Client: What is the target, and where does the binder sit?

Consultant: It is a bacterial cupin domain-containing protein. The binder, a nanobody, is modelled against a site made of strands, loops and a helical stretch near the C-terminus. Every structure here is computed, and every effect on binding comes from calculation rather than experiment.

Client: The target sequence is: MKEINSINIMEKFSLFENEWTPHIIGELNEQYVKLCKLKNDFVWHSHENEDELFMVFKGTLLMDFRDGRTVEVKEGEILIVPKGVEHRPHTNGEIVFNLLFEPKISNYSPSAKTLVVTLCQHFKH

The starting nanobody is: EVQLVESGGGLVQPGGSLRLSCAASGYSFRFYAFGWYRQAPGKGREFVAAITNDGRTYYADSVKGRFTISRDNSKNTVYLQMNSLRAEDTAVYYCAAVLIMAGSREYWGQGTQVTVSS

Structure prediction before any mutation:
Amino acid sequence: MKEINSINIMEKFSLFENEWTPHIIGELNEQYVKLCKLKNDFVWHSHENEDELFMVFKGTLLMDFRDGRTVEVKEGEILIVPKGVEHRPHTNGEIVFNLLFEPKISNYSPSAKTLVVTLCQHFKH
Amino acid sequence: EVQLVESGGGLVQPGGSLRLSCAASGYSFRFYAFGWYRQAPGKGREFVAAITNDGRTYYADSVKGRFTISRDNSKNTVYLQMNSLRAEDTAVYYCAAVLIMAGSREYWGQGTQVTVSS
Repeated sequence: MKEINSINIMEKFSLFENEWTPHIIGELNEQYVKLCKLKNDFVWHSHENEDELFMVFKGTLLMDFRDGRTVEVKEGEILIVPKGVEHRPHTNGEIVFNLLFEPKISNYSPSAKTLVVTLCQHFKH
Repeated sequence: EVQLVESGGGLVQPGGSLRLSCAASGYSFRFYAFGWYRQAPGKGREFVAAITNDGRTYYADSVKGRFTISRDNSKNTVYLQMNSLRAEDTAVYYCAAVLIMAGSREYWGQGTQVTVSS
């Protein structure tokens, strides 16, 4: 039987320093819970088939949308970006501790799943 | 979105070398991870190698020690150096890319043929 334990989010953030590298801390309902440290600008993108949750644990995440809005996501806040909505996460020079909730590799073709699995680091504990 | 074009395939003798290139066009190459896959006739597409946005590399057991994946962010290009080629390496080689944070879309090139034959 697999252990059922709480996961300390800030403790997990302390285990890595690399930016823009998702780290899987858990799974539920065929989805991953990922942590990522964000700094500066990412790219415009969208998710055709799923909503995406961003949750901020440190710093302020800035989310740009094509209609010209920028939404601030502060510590303790979440933002849910609906499928199909183009968005661009960025920070104002600080490192932002962000949790992502998104599907596992099930939305990729079978061939691509190996590449996707090797991209994210898994915590082994 | 990104478009991928492979090049560098060809005919080579066993024991020889080839260097494949995957030119990526589009936005923000640095936020993509890339992989090489191959497909021999009548077989499924097989993972060969991957390189993450931060430079970590992964290889299939069948190519470890012989193949090296690399990336040059200034040229928006991913390479696969293939040494000590064998007949079983004969395949169409495909470049693949995934956006590291977006998670749900992969991109594929059209492939380049590698033939290892005497």

Consultant: Numbering is sequential along each chain, not by an antibody scheme. Substitutions are always in the binder, and the residues they contact are the target's. Each variant is compared with the incumbent, the best design so far.

Client: The first variant combines S28→L and R30→M in CDR1, R56→L in CDR2 and A102→P in CDR3. S28 touches target V43, R30 grazes D41, R56 meets Q121, and A102 lies against H45 with a backbone hydrogen bond to H47. How would you categorise it?

Consultant: Strongly affinity-reducing, by prediction, with no reliable pose. Proline lacks a backbone NH and restricts a loop, which may matter, but any of the four could be responsible.

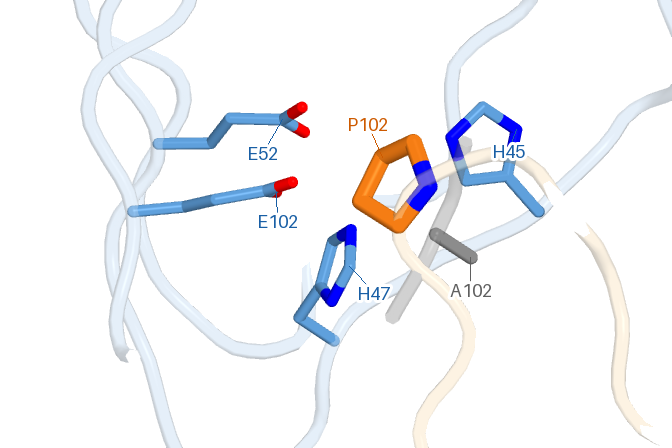
A102→P near target H45 and H47, with the old side chain gray, the new one orange and target residues blue. Here and below, any dashes link polar atoms that lie close in one sampled model; the text follows the consensus of the predictions, so the two can differ.

Client: In CDR3, G103 makes a backbone hydrogen bond to target Y108. Is binding worse or better with G103→Y?

Consultant: Neither; it is predicted to be about unchanged. The tyrosine lies against target H47, E50 and Y108, and its backbone bonds to H47 instead. The added contact may only offset glycine's lost flexibility.

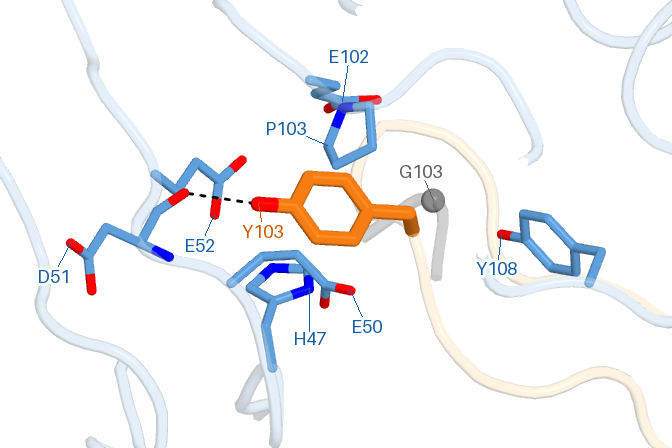
G103→Y with target H47, E50 and Y108.

Client: E106, also in CDR3, touches target Y108 and A112 and hydrogen-bonds to S109. Does E106→Y raise, lower or preserve binding?

Consultant: It roughly preserves predicted binding. The ring meets target A112 and V116, but the S109 bonds go, apparently an even trade of polar for nonpolar contact.

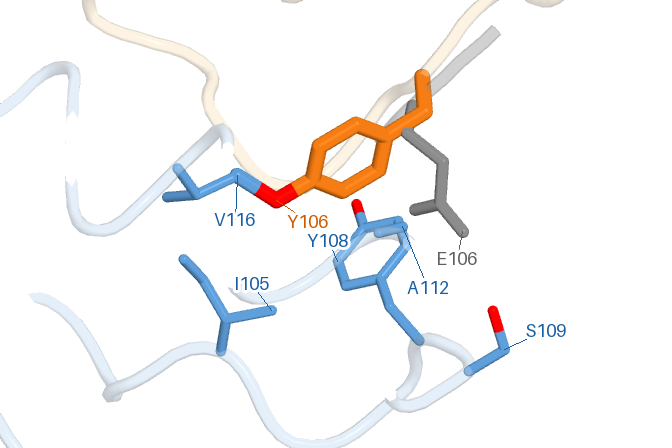
E106→Y with target Y108, S109, A112 and V116.

Client: Next come Y27→L, F31→E, Y58→Q and I100→W. Y27 touches target V43, F31 covers W20, F42 and V43, Y58 meets T118, and I100 rests on W20 and F42. Does binding rise?

Consultant: No, it is predicted to fall sharply, and no dependable pose emerges. A charge against a hydrophobic patch and a bulky tryptophan are both plausible, unseparated causes.

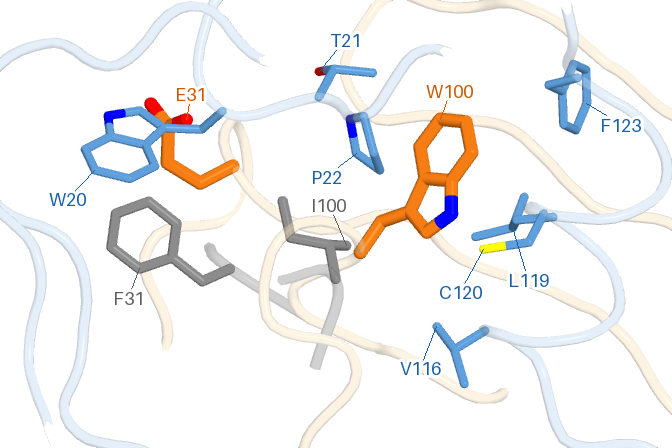
I100→W and F31→E with target W20, P22 and L119.

Client: How would you class T52→Q, D54→L, L99→I and I100→Y? T52 brushes target T118, D54 hydrogen-bonds to N18 and T21, L99 touches F42, V43 and H45, and I100 touches W20 and F42.

Consultant: As heavily affinity-reducing in the model, which cannot place the binder with confidence. Leucine cannot make D54's side-chain hydrogen bonds, and position 100 again gets a large ring, but neither is tested alone.

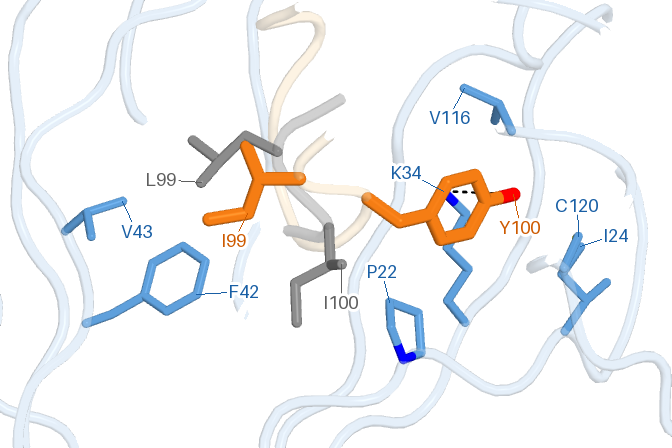
I100→Y and L99→I with target P22, F42 and V43.

Client: Is binding worse or better with F31→L and R105→D? F31 covers target W20, F42 and V43, while R105 in CDR3 hardly reaches Y108.

Consultant: Worse, as predicted, and the pose is uncertain. A smaller side chain on that patch or the charge reversal could matter here. The starting design remains the incumbent.

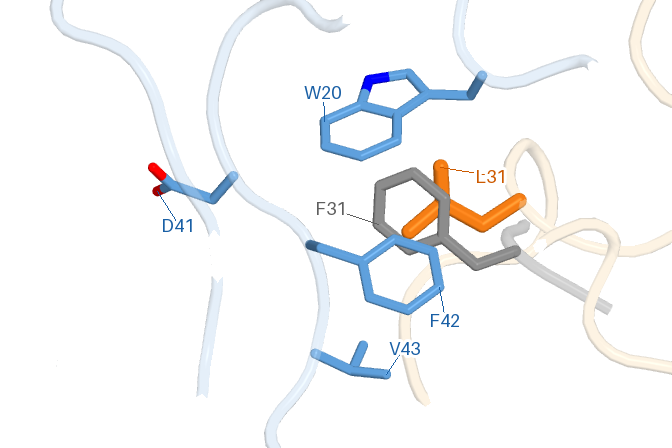
F31→L with target W20, F42 and V43.

Client: Take Y58→F, I100→L, M101→F and R105→D. Y58 touches target T118, I100 touches W20 and F42, M101 reaches W20, C36, F42 and L100, and R105 skims Y108. Do they raise, lower or preserve binding?

Consultant: They raise predicted binding, and all four enter the incumbent. The pose shifts. F101 keeps methionine's partners and adds target L38, F54 and P89. F58 meets L119 and H122, binder L100 moves to L119, and D105 lies loosely by S46 and K113. Framework Y37 gains a hydrogen bond to T118. Better filling of the hydrophobic pocket by F101 is an attractive explanation, though credit cannot be divided.

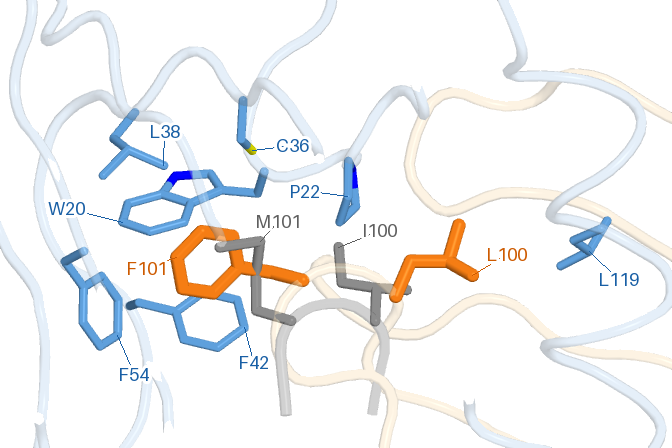
M101→F and I100→L with target W20, C36, L38, F42, F54 and L119.

Client: E106 now lies along target A112 to L115, hydrogen-bonding to the backbone of T114, L115 and V116. Does binding rise after E106→T?

Consultant: No, the prediction stays about flat. Threonine bonds to the backbone of target A112, T114 and L115, so one polar anchor seems to replace another. The incumbent keeps E106.

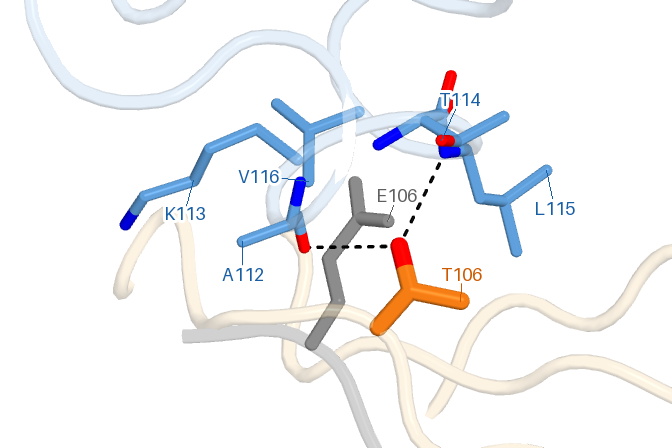
E106→T with target A112, T114, L115 and V116.

Client: How do you categorise G103→Y and E106→T together? G103 now only grazes target V116, and E106 holds that same helical backbone.

Consultant: Affinity-enhancing, by prediction, and both are carried forward. Y103 rests on target V116 and C120 and hydrogen-bonds to the backbone of K104, while its own backbone bonds to K113. T106 bonds as before. Since threonine alone was neutral, the tyrosine probably drives the gain, perhaps with its help. In the earlier pose, that tyrosine had different neighbours and brought no benefit.

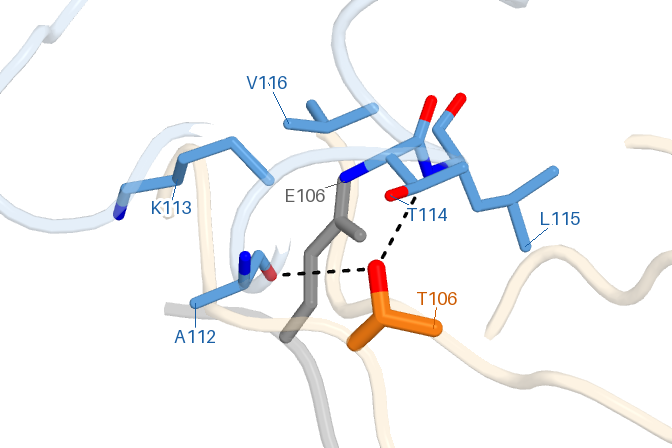
E106→T with target A112, K113, T114 and L115.

Client: F31 still covers target W20, F42 and V43. Is binding worse or better with F31→L alone?

Consultant: Better in the model, so L31 joins the incumbent. It keeps target W20 and F42 and gives up V43, while binder Y103 trades C120 for Y108. These contacts do not clearly explain the gain. The same substitution did poorly alongside R105→D in the starting design, so context seems to matter.

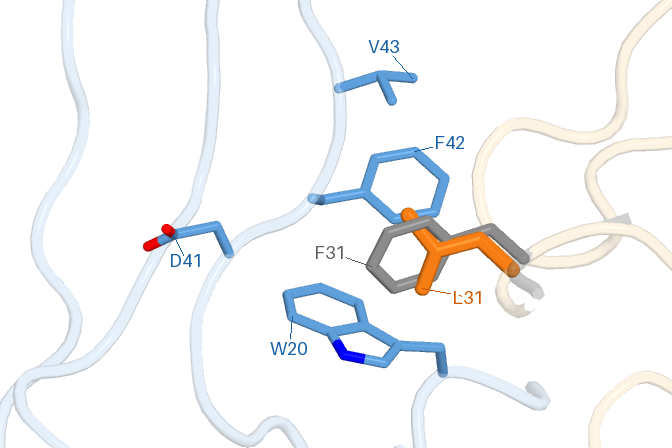
F31→L with target W20, D41, F42 and V43.

Client: Consider R56→L, F58→H, L100→S and Y103→G. R56 touches target F123, F58 touches L119, H122 and F123, L100 meets V116 and L119, and Y103 contacts Y108, K113 and V116. Is binding raised, lowered or preserved?

Consultant: Greatly lowered, the model says, with no trustworthy pose. Stripping so much nonpolar surface from the side facing the target's helix is the likely cause.

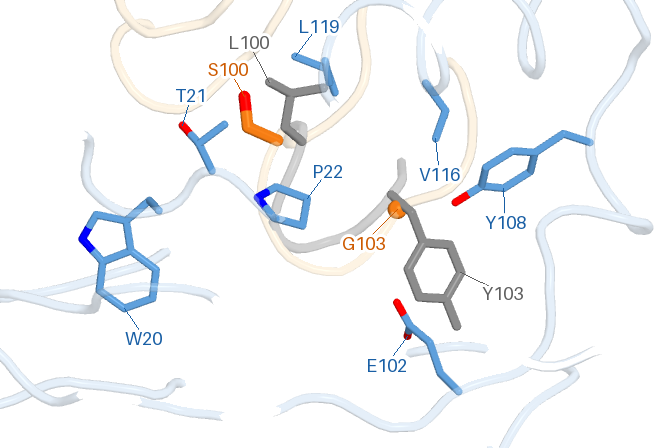
Y103→G and L100→S with target Y108, V116 and L119.

Client: T52 in CDR2 sits against target F123. Does binding rise after T52→I?

Consultant: No, it is predicted to drop steeply. Isoleucine keeps target F123 and adds L119, yet binder Y103 loses its Y108 contact and its K113 bond. The extra bulk may disturb the fit of CDR3, but the contacts leave the size of the drop unexplained.

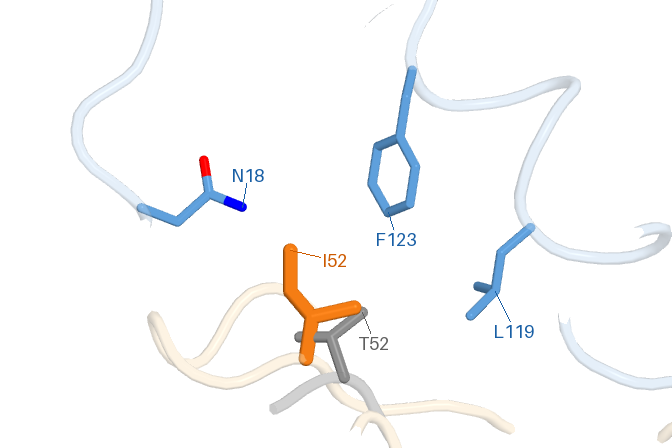
T52→I with target N18, L119 and F123.

Client: In CDR3, S104 lightly touches target K113 and V116, and D105 forms a salt bridge with K113. Which category fits S104→G with D105→G?

Consultant: Strongly affinity-reducing, as computed. Neither glycine holds a steady contact, and binder Y103 and T106 lose hydrogen bonds to target K113, A112 and T114. Losing the salt bridge and loosening the loop may both contribute.

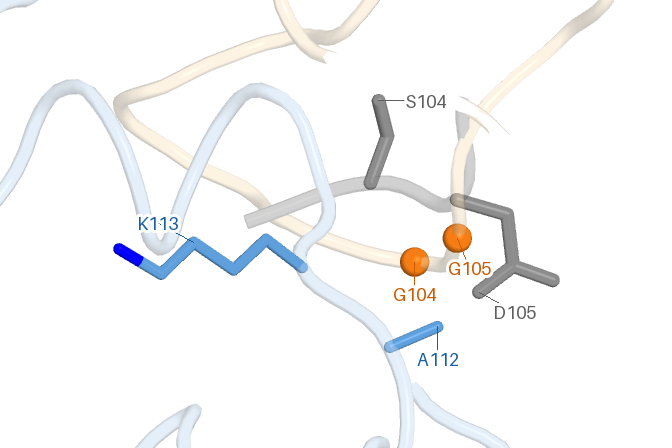
D105→G and S104→G with target A112 and K113.

Client: Is binding worse or better with R56→S, L100→I, D105→L and T106→E? R56 touches target F123, L100 touches V116 and L119, D105 pairs with K113, and T106 bonds to A112, T114 and L115.

Consultant: Far worse, by prediction. The pose shifts: S56 bonds to target H122, I100 meets T21, L105 meets H45, and E106 bonds to S109. CDR3 seems to lose its grip on the helical stretch, though no single substitution can be blamed.

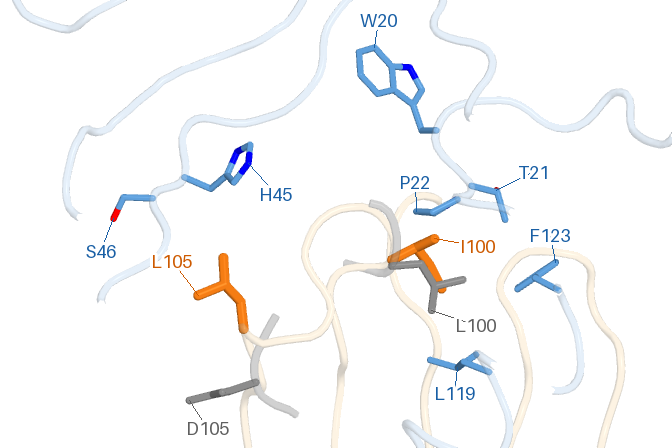
L100→I and D105→L with target T21, H45 and L119.

Client: A102 touches target F42 and H45. Does A102→I raise, lower or preserve binding?

Consultant: It raises predicted binding and enters the incumbent. Isoleucine keeps both partners and adds target H47, probably filling space that alanine leaves empty. Binder Y103 also gains P22 and Y32 while leaving Y108, and F101 loses F54.

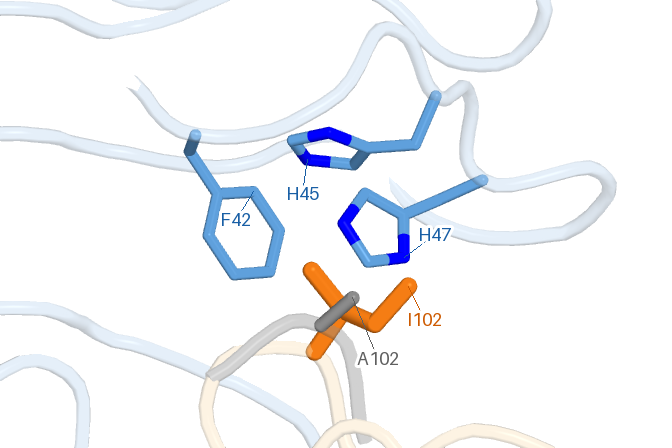
A102→I with target F42, H45 and H47.

Client: Y103 now lies among target P22, Y32, K34, I105 and V116, its backbone bonded to K113. Does binding rise after Y103→K?

Consultant: No, a large fall is predicted. Lysine forms a salt bridge with target E50, bonds to the N107 backbone and touches Y108. But the pose shifts, and binder D105 loses its K113 salt bridge. The new polar contacts apparently cannot replace a well-surrounded ring.

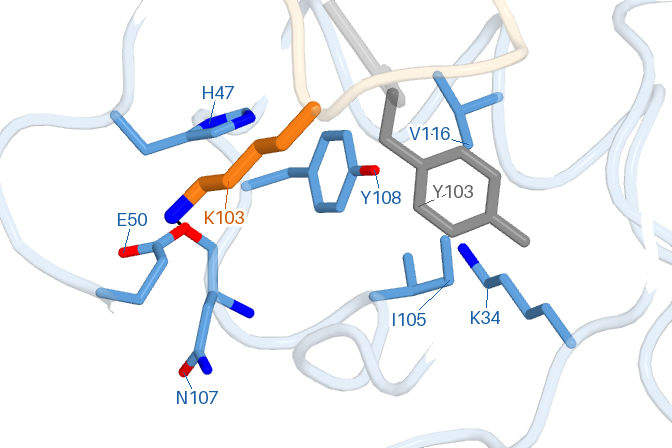
Y103→K with target K34, E50, N107 and Y108.

Client: F101 sits among target W20, C36, L38, F42 and L100. How would you categorise F101→R?

Consultant: Severely affinity-reducing in the model. Arginine forms salt bridges with target E52 and E102 but loses C36 and L38. Burying its charge in a largely hydrophobic pocket probably costs more than those bridges repay.

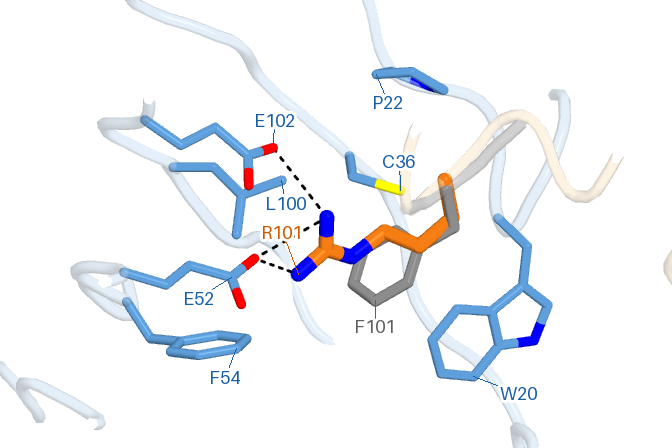
F101→R with target W20, C36, E52, L100 and E102.

Client: Which design is best overall?

Consultant: The one carrying F31→L, Y58→F, I100→L, M101→F, A102→I, G103→Y, R105→D and E106→T. It is predicted to bind far better than the start, with a confidently modelled interface.

Its sequence is: EVQLVESGGGLVQPGGSLRLSCAASGYSFRLYAFGWYRQAPGKGREFVAAITNDGRTFYADSVKGRFTISRDNSKNTVYLQMNSLRAEDTAVYYCAAVLLFIYSDTYWGQGTQVTVSS

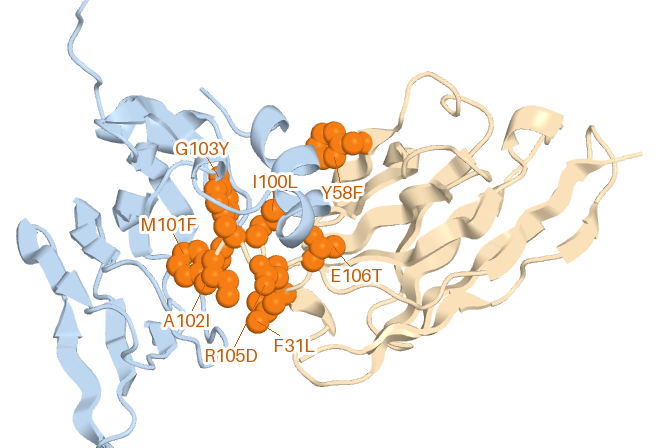
The whole final complex, with the target pale blue, the binder pale orange and side chains that differ from the start as orange spheres.

Client: So what does this target want from a binder?

Consultant: The predictions favor a hydrophobic CDR3 with polar anchors beside it. Binder position 101 suits phenylalanine in the pocket of target W20, C36, L38, F42 and L100. Position 102 suits isoleucine against F42, H45 and H47, and 103 suits tyrosine among P22, Y32 and V116. Aspartate at 105 pairs with target K113, while threonine at 106 bonds to the nearby backbone. Leucine at 31 covers W20 and F42. Binder F58 and L100 cover target L119, although neither is tested alone.

The predictions argue against positive charges at 101 or 103, even when they form salt bridges, against isoleucine in place of T52, and against paired glycines at 104 and 105. They also favor judging each substitution in its current setting, since one that does nothing in one pose can help in another.